# Reading an antibody interface, substitution by substitution

We begin with an antibody Fv that sits across an acidic loop, the neighbouring strands and a helix of its target, a DUF4178 domain-containing protein from Flavobacteriales. Every structure and outcome here comes from computation, and none from experiment.

The target: MKIKDKVYCKDIGIYSGQLTKRKNYIVEEKNAENIRIWNDEGKLRWYSDFYFSLNNEPEITSIHIDDEIENIESDAIEVSIEFSDKTKYGMTFTTPQYLDKILDKESYFSSKHFMIIKYLTEESIKSTVLKLDEQNELIENCKKYE

The starting design: VH: DVQLQESGPSLVKPSQTLSLTCSVTGDSLNSGRWSWIRKFPGNRLEYMGYVSRLGDTSYNPSLKSRISITRDTSKNQYYLDLNSVTTEDTATYYCANRGVRYWGQGTLVTVSA VL: DIVLTQSPATLSVTPGNSVSLSCRASQSNNGPLHWYQQKSHESPRLLIKANSTLESGIPSRFSGSGSGTDFTLSINSVETEDFGMYFCQQRYLDLLTFGGGTKLEIK

Predicted structure:
């Protein structure tokens, strides 16, 4: 990254209210590991360059709940996520009560692409997907569709 | 609208593998899990298992050593293989979504010498 | 695992009369129970979802009730088109269990 480059926030980190994912910023100053930008509050501040990239990431265009939710406290629900570049990912949302029932029958549970939340509502699922995306954690918790 | 259609042979010999295809059409993303269900003579329904969009499977324990459900997402199809069939596997086979709201028309498979 | 026991196995009724079909679960799983109708040469059709919610397009003479382990499907003033098989269904984890069915037939 060079001074006056346009860079995009890829991860908001702890900076909710100061940085917005996918928003562009201009590098006003830099050192080896940091850049200084005008943030969303209109303040000139230093940030680790870790939170930025030269290329913008695709946006989420669809969050689809692929299963009918029969019990918001005890189920496993597959969710599909589509991005603006047409890539598609999936993950499973479940609850502690559902996992407890599995462990009544099995000595362990181990799986990838599972997200554990307290309640399986459409709102809680979608807000969790959006939060994971803001924190740059969404894709690592998903399986890419073939 | 989601539509499901079973295809495959109507007659299978004992000890062979029963193989069926379910073709899914429609633009619905409401089902992430693709199930097989069978109805025996005498009207008993048995859930056989599913394959998910993510490739996860779950099988009825009564069939676990004999059943395989697979998918081809590029064709929007999924498949049933039931190994080592006997005359007791004679049934009408249905594909359905996990919630069992959408059913195929069913295909009768007879296991007979 | 859950076993669903439907009773009676066969119910003979004169059209115009009302009937109740029973489904009993071997244990409560605190999950919803569903009811299906299957007429000859047709695929099963969902009638009642989540114990008591009538599916779109199903006549109001059908109703469902119950919770825990005891569930009932009621048909007020049975019509000739109602004859056929009725199944209850419940899911525990990812295993679906159907009841043995009740055959509704003309008396």

Numbering is sequential along each chain. Binder residues carry HC or LC, for heavy or light chain, and all others belong to the target.

HC Arg33 forms salt bridges with Asp67 and Glu78, while HC Leu54 lies against the strands. LC Arg91 pairs with Glu70 and Asp75 in the loop, and LC Tyr92 and LC Leu93 rest on the helix. Each candidate is compared with the best design so far, the parent sequence.

## 1. LC Arg91→Ser + LC Leu93→Phe

If LC Arg91→Ser + LC Leu93→Phe is introduced, the predicted verdict for binding is severe impairment. Serine cannot reproduce the arginine's salt bridges to Glu70 and Asp75, and phenylalanine may crowd Tyr98, Lys101 and Ile102, where the leucine rests. The candidate cannot be placed reliably on the target, and we cannot divide the blame.

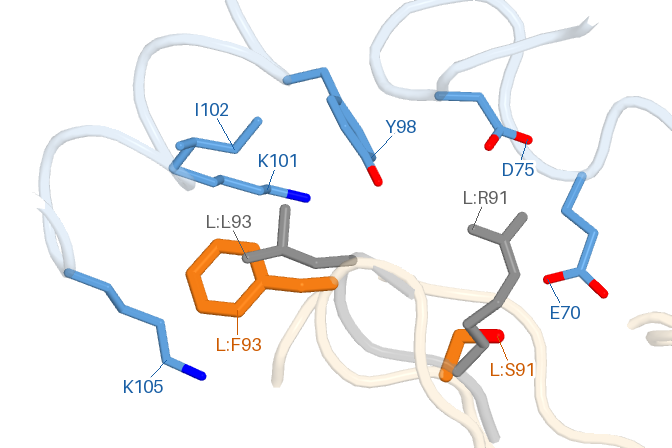
LC Arg91→Ser + LC Leu93→Phe, laid onto the parent's pose near Glu70, Asp75 and Tyr98, with old side chains gray, new ones orange and target residues blue. Throughout, dashed lines are the polar contacts of just the one model drawn; the text follows the consensus of the predictions, so the two can differ.

## 2. LC Tyr92→Gly

Computed scoring places LC Tyr92→Gly far below the parent sequence. The tyrosine leans on Lys101, and without it no dependable pose emerges. Glycine removes that contact surface and loosens the backbone, either of which could unsettle this binder loop.

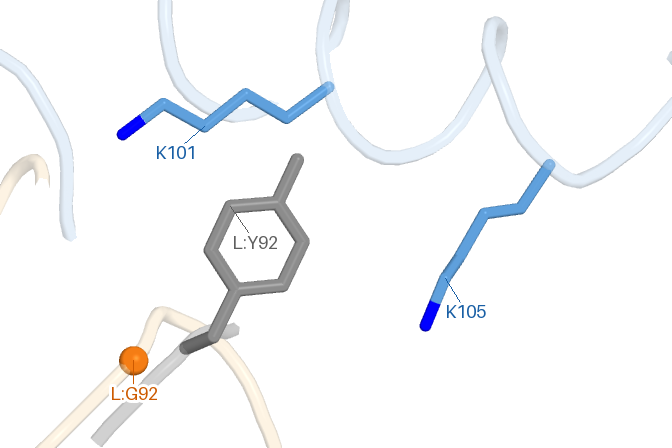
LC Tyr92→Gly, laid onto the parent's pose beside Lys101 and Lys105.

## 3. HC Leu54→Asn

After HC Leu54→Asn, the binder is predicted to bind much as before. Leucine covers Glu78, Gly90, Met91 and Tyr145, and its backbone hydrogen-bonds to Lys143. Asparagine touches only Lys143 and Tyr145. Nearby, HC Ser52 loses its bond to Glu78, but HC Arg53 gains one to Ser80 and HC Asp56 no longer crowds Glu78's like charge. These shifts may cancel.

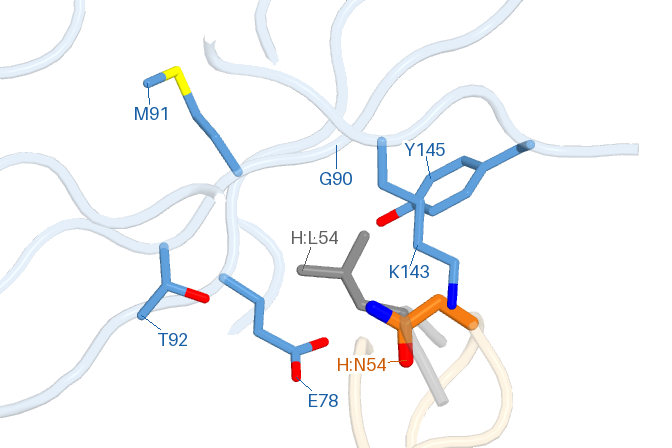
HC Leu54→Asn, with Glu78, Gly90, Lys143 and Tyr145.

## 4. LC His34→Glu + LC Arg91→Lys

Once LC His34→Glu + LC Arg91→Lys is made, the binder is expected to grip far more loosely than the parent sequence. The histidine hydrogen-bonds to Glu70, so glutamate there would set acid against acid, just as the arginine serving Glu70 and Asp75 is also replaced. The pose becomes uncertain, and this pair alone cannot tell us which substitution matters more.

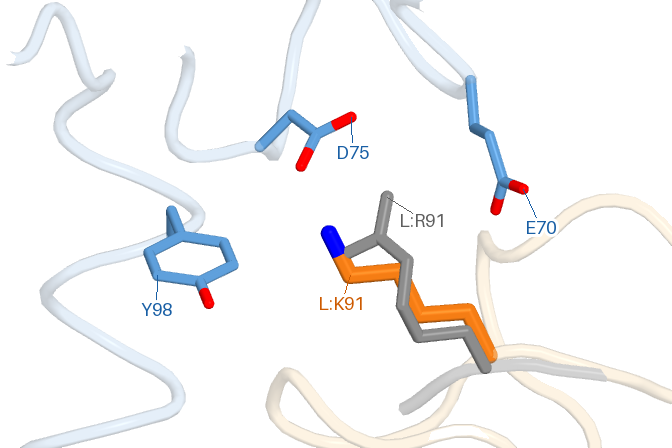
LC Arg91→Lys, laid onto the parent's pose near Glu70, Asp75 and Tyr98.

## 5. HC Leu29→Glu + LC Leu93→Asn

With HC Leu29→Glu + LC Leu93→Asn, the prediction is impaired binding. In the parent, HC Leu29 touches His64 and bonds to it through the backbone, while LC Leu93 nestles against Tyr98, Lys101 and Ile102. Polar replacements plausibly suit these packing roles less well, though the modelled placement is too unsure to show which contact suffers.

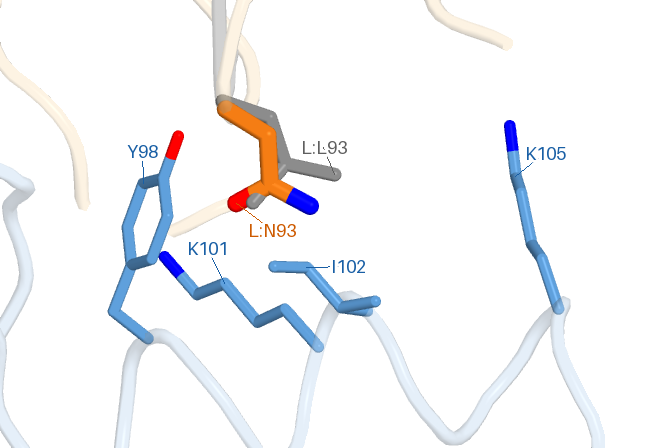
LC Leu93→Asn, beside Tyr98, Lys101 and Ile102.

## 6. LC Arg91→Lys

On its own, LC Arg91→Lys falls far below the parent sequence in predicted binding, again without a trustworthy pose. So keeping the positive charge is not enough. Arginine's broad, flat guanidinium group can engage Glu70 and Asp75 together, and lysine's compact amine probably cannot match that hydrogen-bonding geometry.

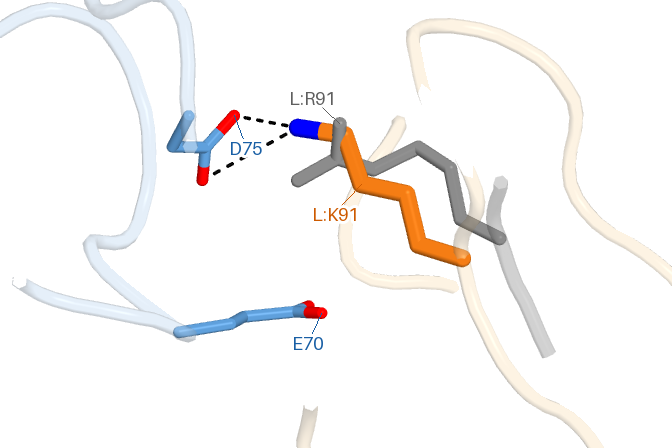
LC Arg91→Lys, with Glu70 and Asp75.

## 7. HC Leu54→Phe

After HC Leu54→Phe, the model suggests binding stays about the same. The ring meets Gly90, Lys143 and Tyr145 but gives up leucine's contacts with Glu78 and Met91 and its backbone bond to Lys143. The neighbours rearrange as they do with asparagine. When such different side chains fare alike, we can infer a permissive position.

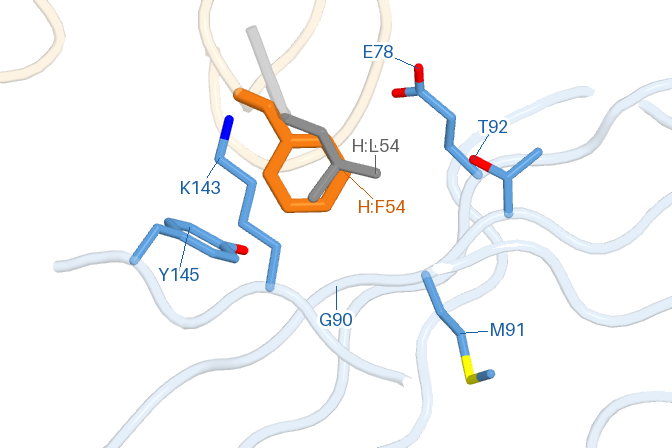
HC Leu54→Phe, with Gly90, Met91, Lys143 and Tyr145.

## 8. HC Ser52→Tyr + LC Pro32→Lys

Once HC Ser52→Tyr + LC Pro32→Lys is made, the predicted grip is much looser than the parent's. The serine hydrogen-bonds to Glu78 and the proline sits against Glu70. Tyrosine may be too bulky, and losing proline may reshape its loop, however attractive lysine looks beside an acid. With no convincing pose, both explanations remain guesses.

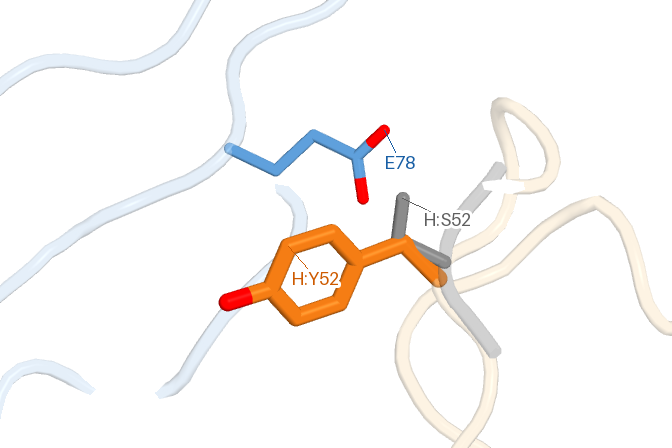
HC Ser52→Tyr, next to Glu78.

## 9. HC Arg33→Tyr + LC Gly31→Asn

If HC Arg33→Tyr + LC Gly31→Asn is introduced, the computed verdict is improvement, and this becomes the parent sequence. Tyrosine gives up the salt bridges to Asp67 and Glu78, but lies along Asp66, Asp67, Ile77 and Glu78 and hydrogen-bonds to the Glu78 backbone. The asparagine reaches Asn71, where glycine has no lasting contact.

HC Arg53 and HC Leu54 also gain backbone bonds to Glu78, while HC Arg98 and LC Arg91 each lose a salt bridge. Closer fit seems to outweigh lost charge pairing, although neither substitution can claim the credit alone.

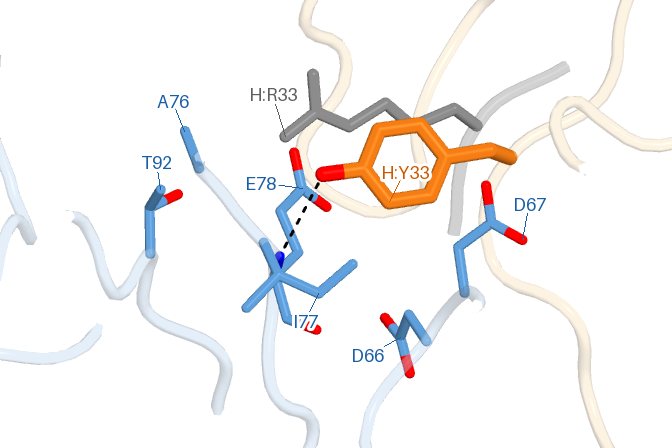
HC Arg33→Tyr, with Asp66, Asp67, Ile77 and Glu78.

## 10. HC Gly99→Arg

The prediction puts HC Gly99→Arg above the parent sequence, so we carry it forward. Glycine offers only a backbone bond to Asp67. Arginine lies against Asp67 and Glu70, forms salt bridges with Asp67 and Asp75, and hydrogen-bonds to the Glu68 backbone. HC Arg101 also picks up Glu70. A long, positive side chain appears well matched to this cluster of acids.

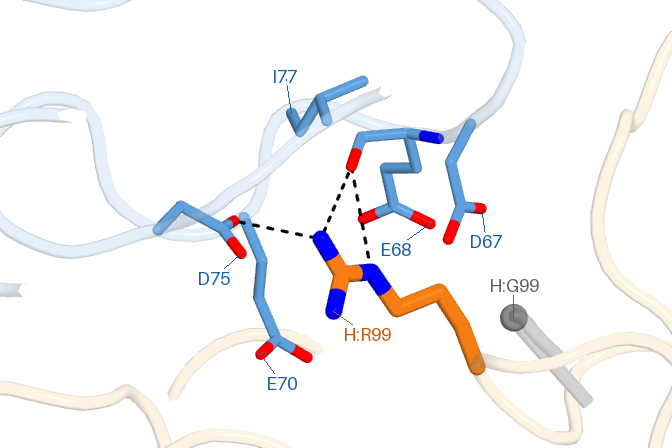
HC Gly99→Arg, among Asp67, Glu68, Glu70 and Asp75.

## 11. LC Asn30→Ser + LC Lys49→Val

After LC Asn30→Ser + LC Lys49→Val, the binder is predicted to bind far more loosely. Serine keeps the hydrogen bonds to Asn71 and Lys101 but loses Gln97. Valine gives up the framework lysine's salt bridge to Glu68, and HC Arg101 lets go of Glu70. Weaker pairing with the acidic loop is a plausible cause, but the substitutions are not separated.

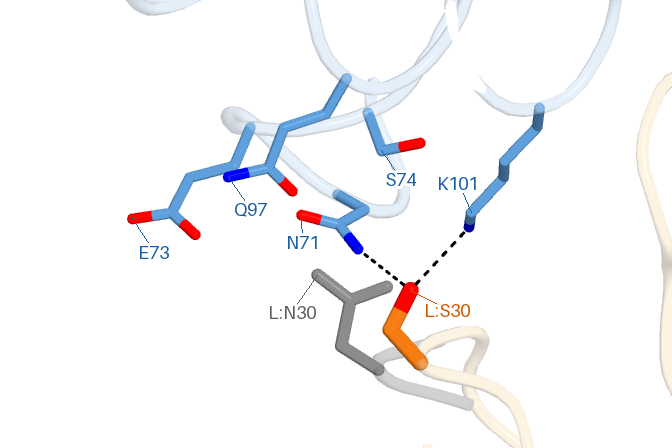
LC Asn30→Ser, with Asn71, Gln97 and Lys101.

## 12. HC Asn30→Ser + LC Arg91→His

Once HC Asn30→Ser + LC Arg91→His is made, the modelled grip is about as tight as the parent's, and we keep the parent. Serine preserves the backbone bond to His64. Histidine loses the salt bridges to Glu70 and Asp75, yet still touches and hydrogen-bonds to Glu70. Why is this tolerated when lysine is not? Perhaps the flat ring fits better, or perhaps HC Arg99 now covers Asp75; the backgrounds differ, so we cannot tell.

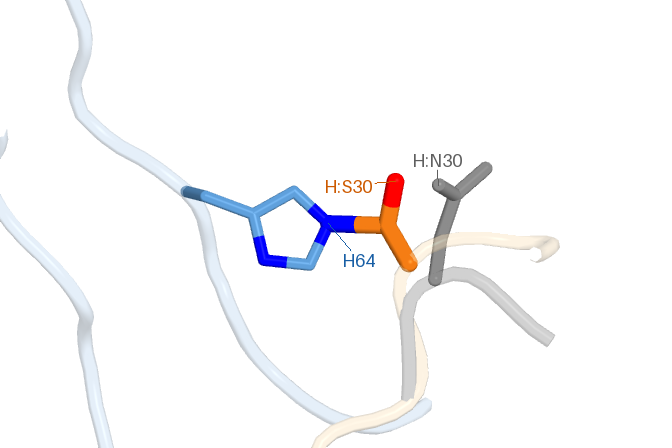
HC Asn30→Ser, beside His64.

## 13. HC Asn30→Met

With HC Asn30→Met, the predicted verdict is essentially no change. Asparagine touches His64 and bonds to it through the backbone, whereas methionine makes no persistent contact. Together with the serine result, this suggests the position contributes little.

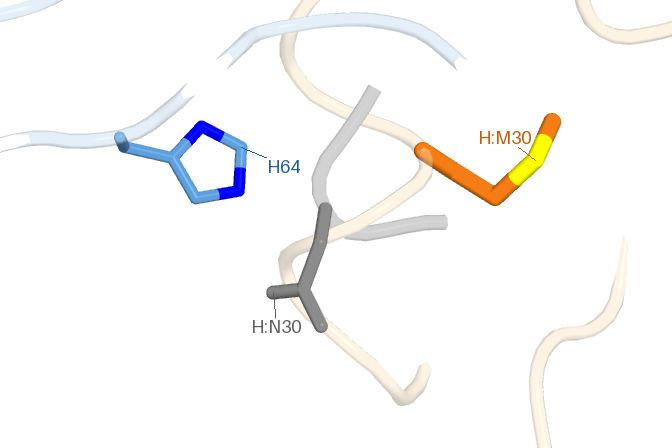
HC Asn30→Met, beside His64.

## 14. HC Gly55→Glu + HC Asp56→Asn

Computed scoring places HC Gly55→Glu + HC Asp56→Asn above the parent sequence, and both substitutions are kept. The aspartate sits close to Glu78, like charge against like charge, and asparagine turns that encounter into a hydrogen bond. This is the likelier explanation, since neither residue at HC position 55 steadily touches the target, but the two are not tested apart. The gain comes despite HC Leu54 slipping off Met91.

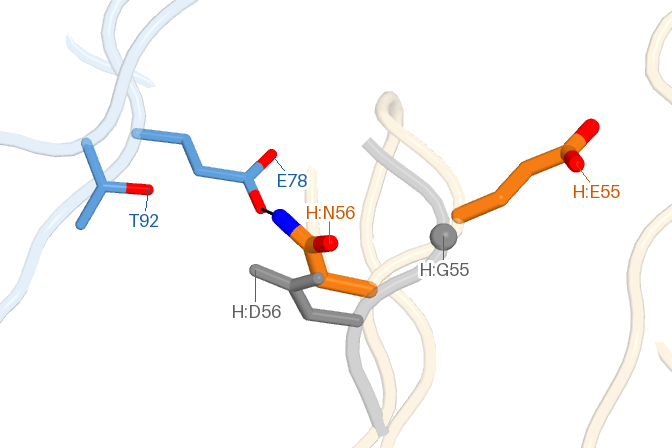
HC Gly55→Glu + HC Asp56→Asn, with Glu78 and Thr92.

## 15. HC Tyr33→His

After HC Tyr33→His, the binder is expected to bind more loosely, so tyrosine stays. Histidine still touches Glu78 but loses Asp66, Asp67 and the hydrogen bond to the Glu78 backbone. HC Leu54 loses its bond to Glu78 as well. The smaller ring apparently cannot span the site as tyrosine and its hydroxyl do.

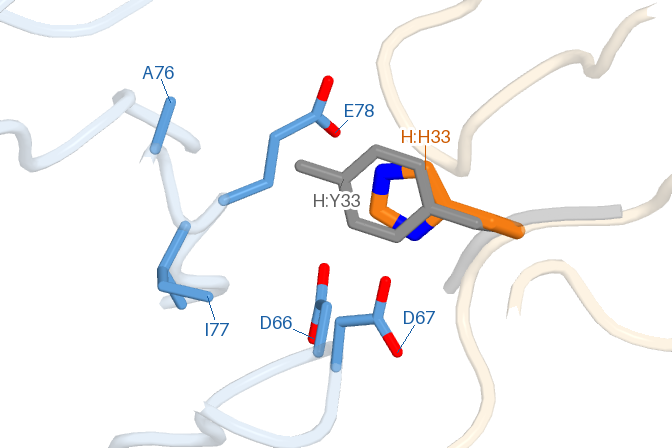
HC Tyr33→His, with Asp66, Asp67 and Glu78.

## What this target asks of a binder

The best design is candidate 14, which carries HC Arg33→Tyr + HC Gly55→Glu + HC Asp56→Asn + HC Gly99→Arg + LC Gly31→Asn. Its interface is modelled confidently, and its predicted binding is far better than the starting design's.

Its sequence: VH: DVQLQESGPSLVKPSQTLSLTCSVTGDSLNSGYWSWIRKFPGNRLEYMGYVSRLENTSYNPSLKSRISITRDTSKNQYYLDLNSVTTEDTATYYCANRRVRYWGQGTLVTVSA VL: DIVLTQSPATLSVTPGNSVSLSCRASQSNNNPLHWYQQKSHESPRLLIKANSTLESGIPSRFSGSGSGTDFTLSINSVETEDFGMYFCQQRYLDLLTFGGGTKLEIK

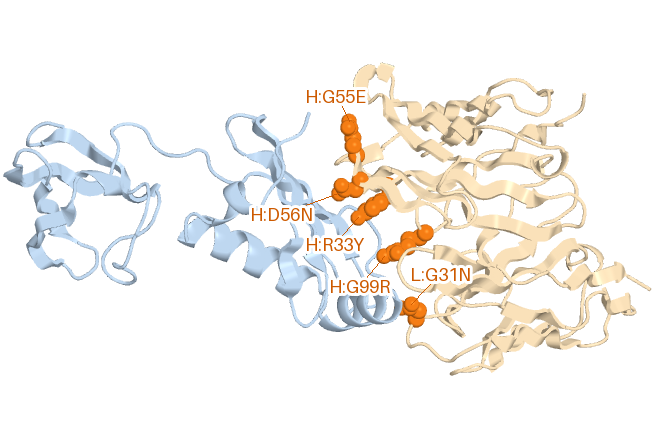
The final complex, with the target pale blue, the binder pale orange and side chains that differ from the start as orange spheres.

The predictions favor positive side chains around the acidic loop of Asp67, Glu68, Glu70 and Asp75. HC Arg99 has the clearest support, accompanied by HC Arg98, HC Arg101, LC Lys49 and LC Arg91, where histidine passes in a later background.

Around Glu78, they favor neutral hydrogen-bonding partners: a full-length tyrosine at HC 33 and asparagine at HC 56, with HC Ser52 retained. Asparagines at LC 30 and LC 31 reach Asn71. Against the helix, the favored designs keep the packing of LC Tyr92 and LC Leu93. HC positions 30 and 54 tolerate variety.

Finally, the predictions argue against placing an acid directly beside Glu70 or Glu78, shrinking either tyrosine, or assuming that lysine can stand in for LC Arg91.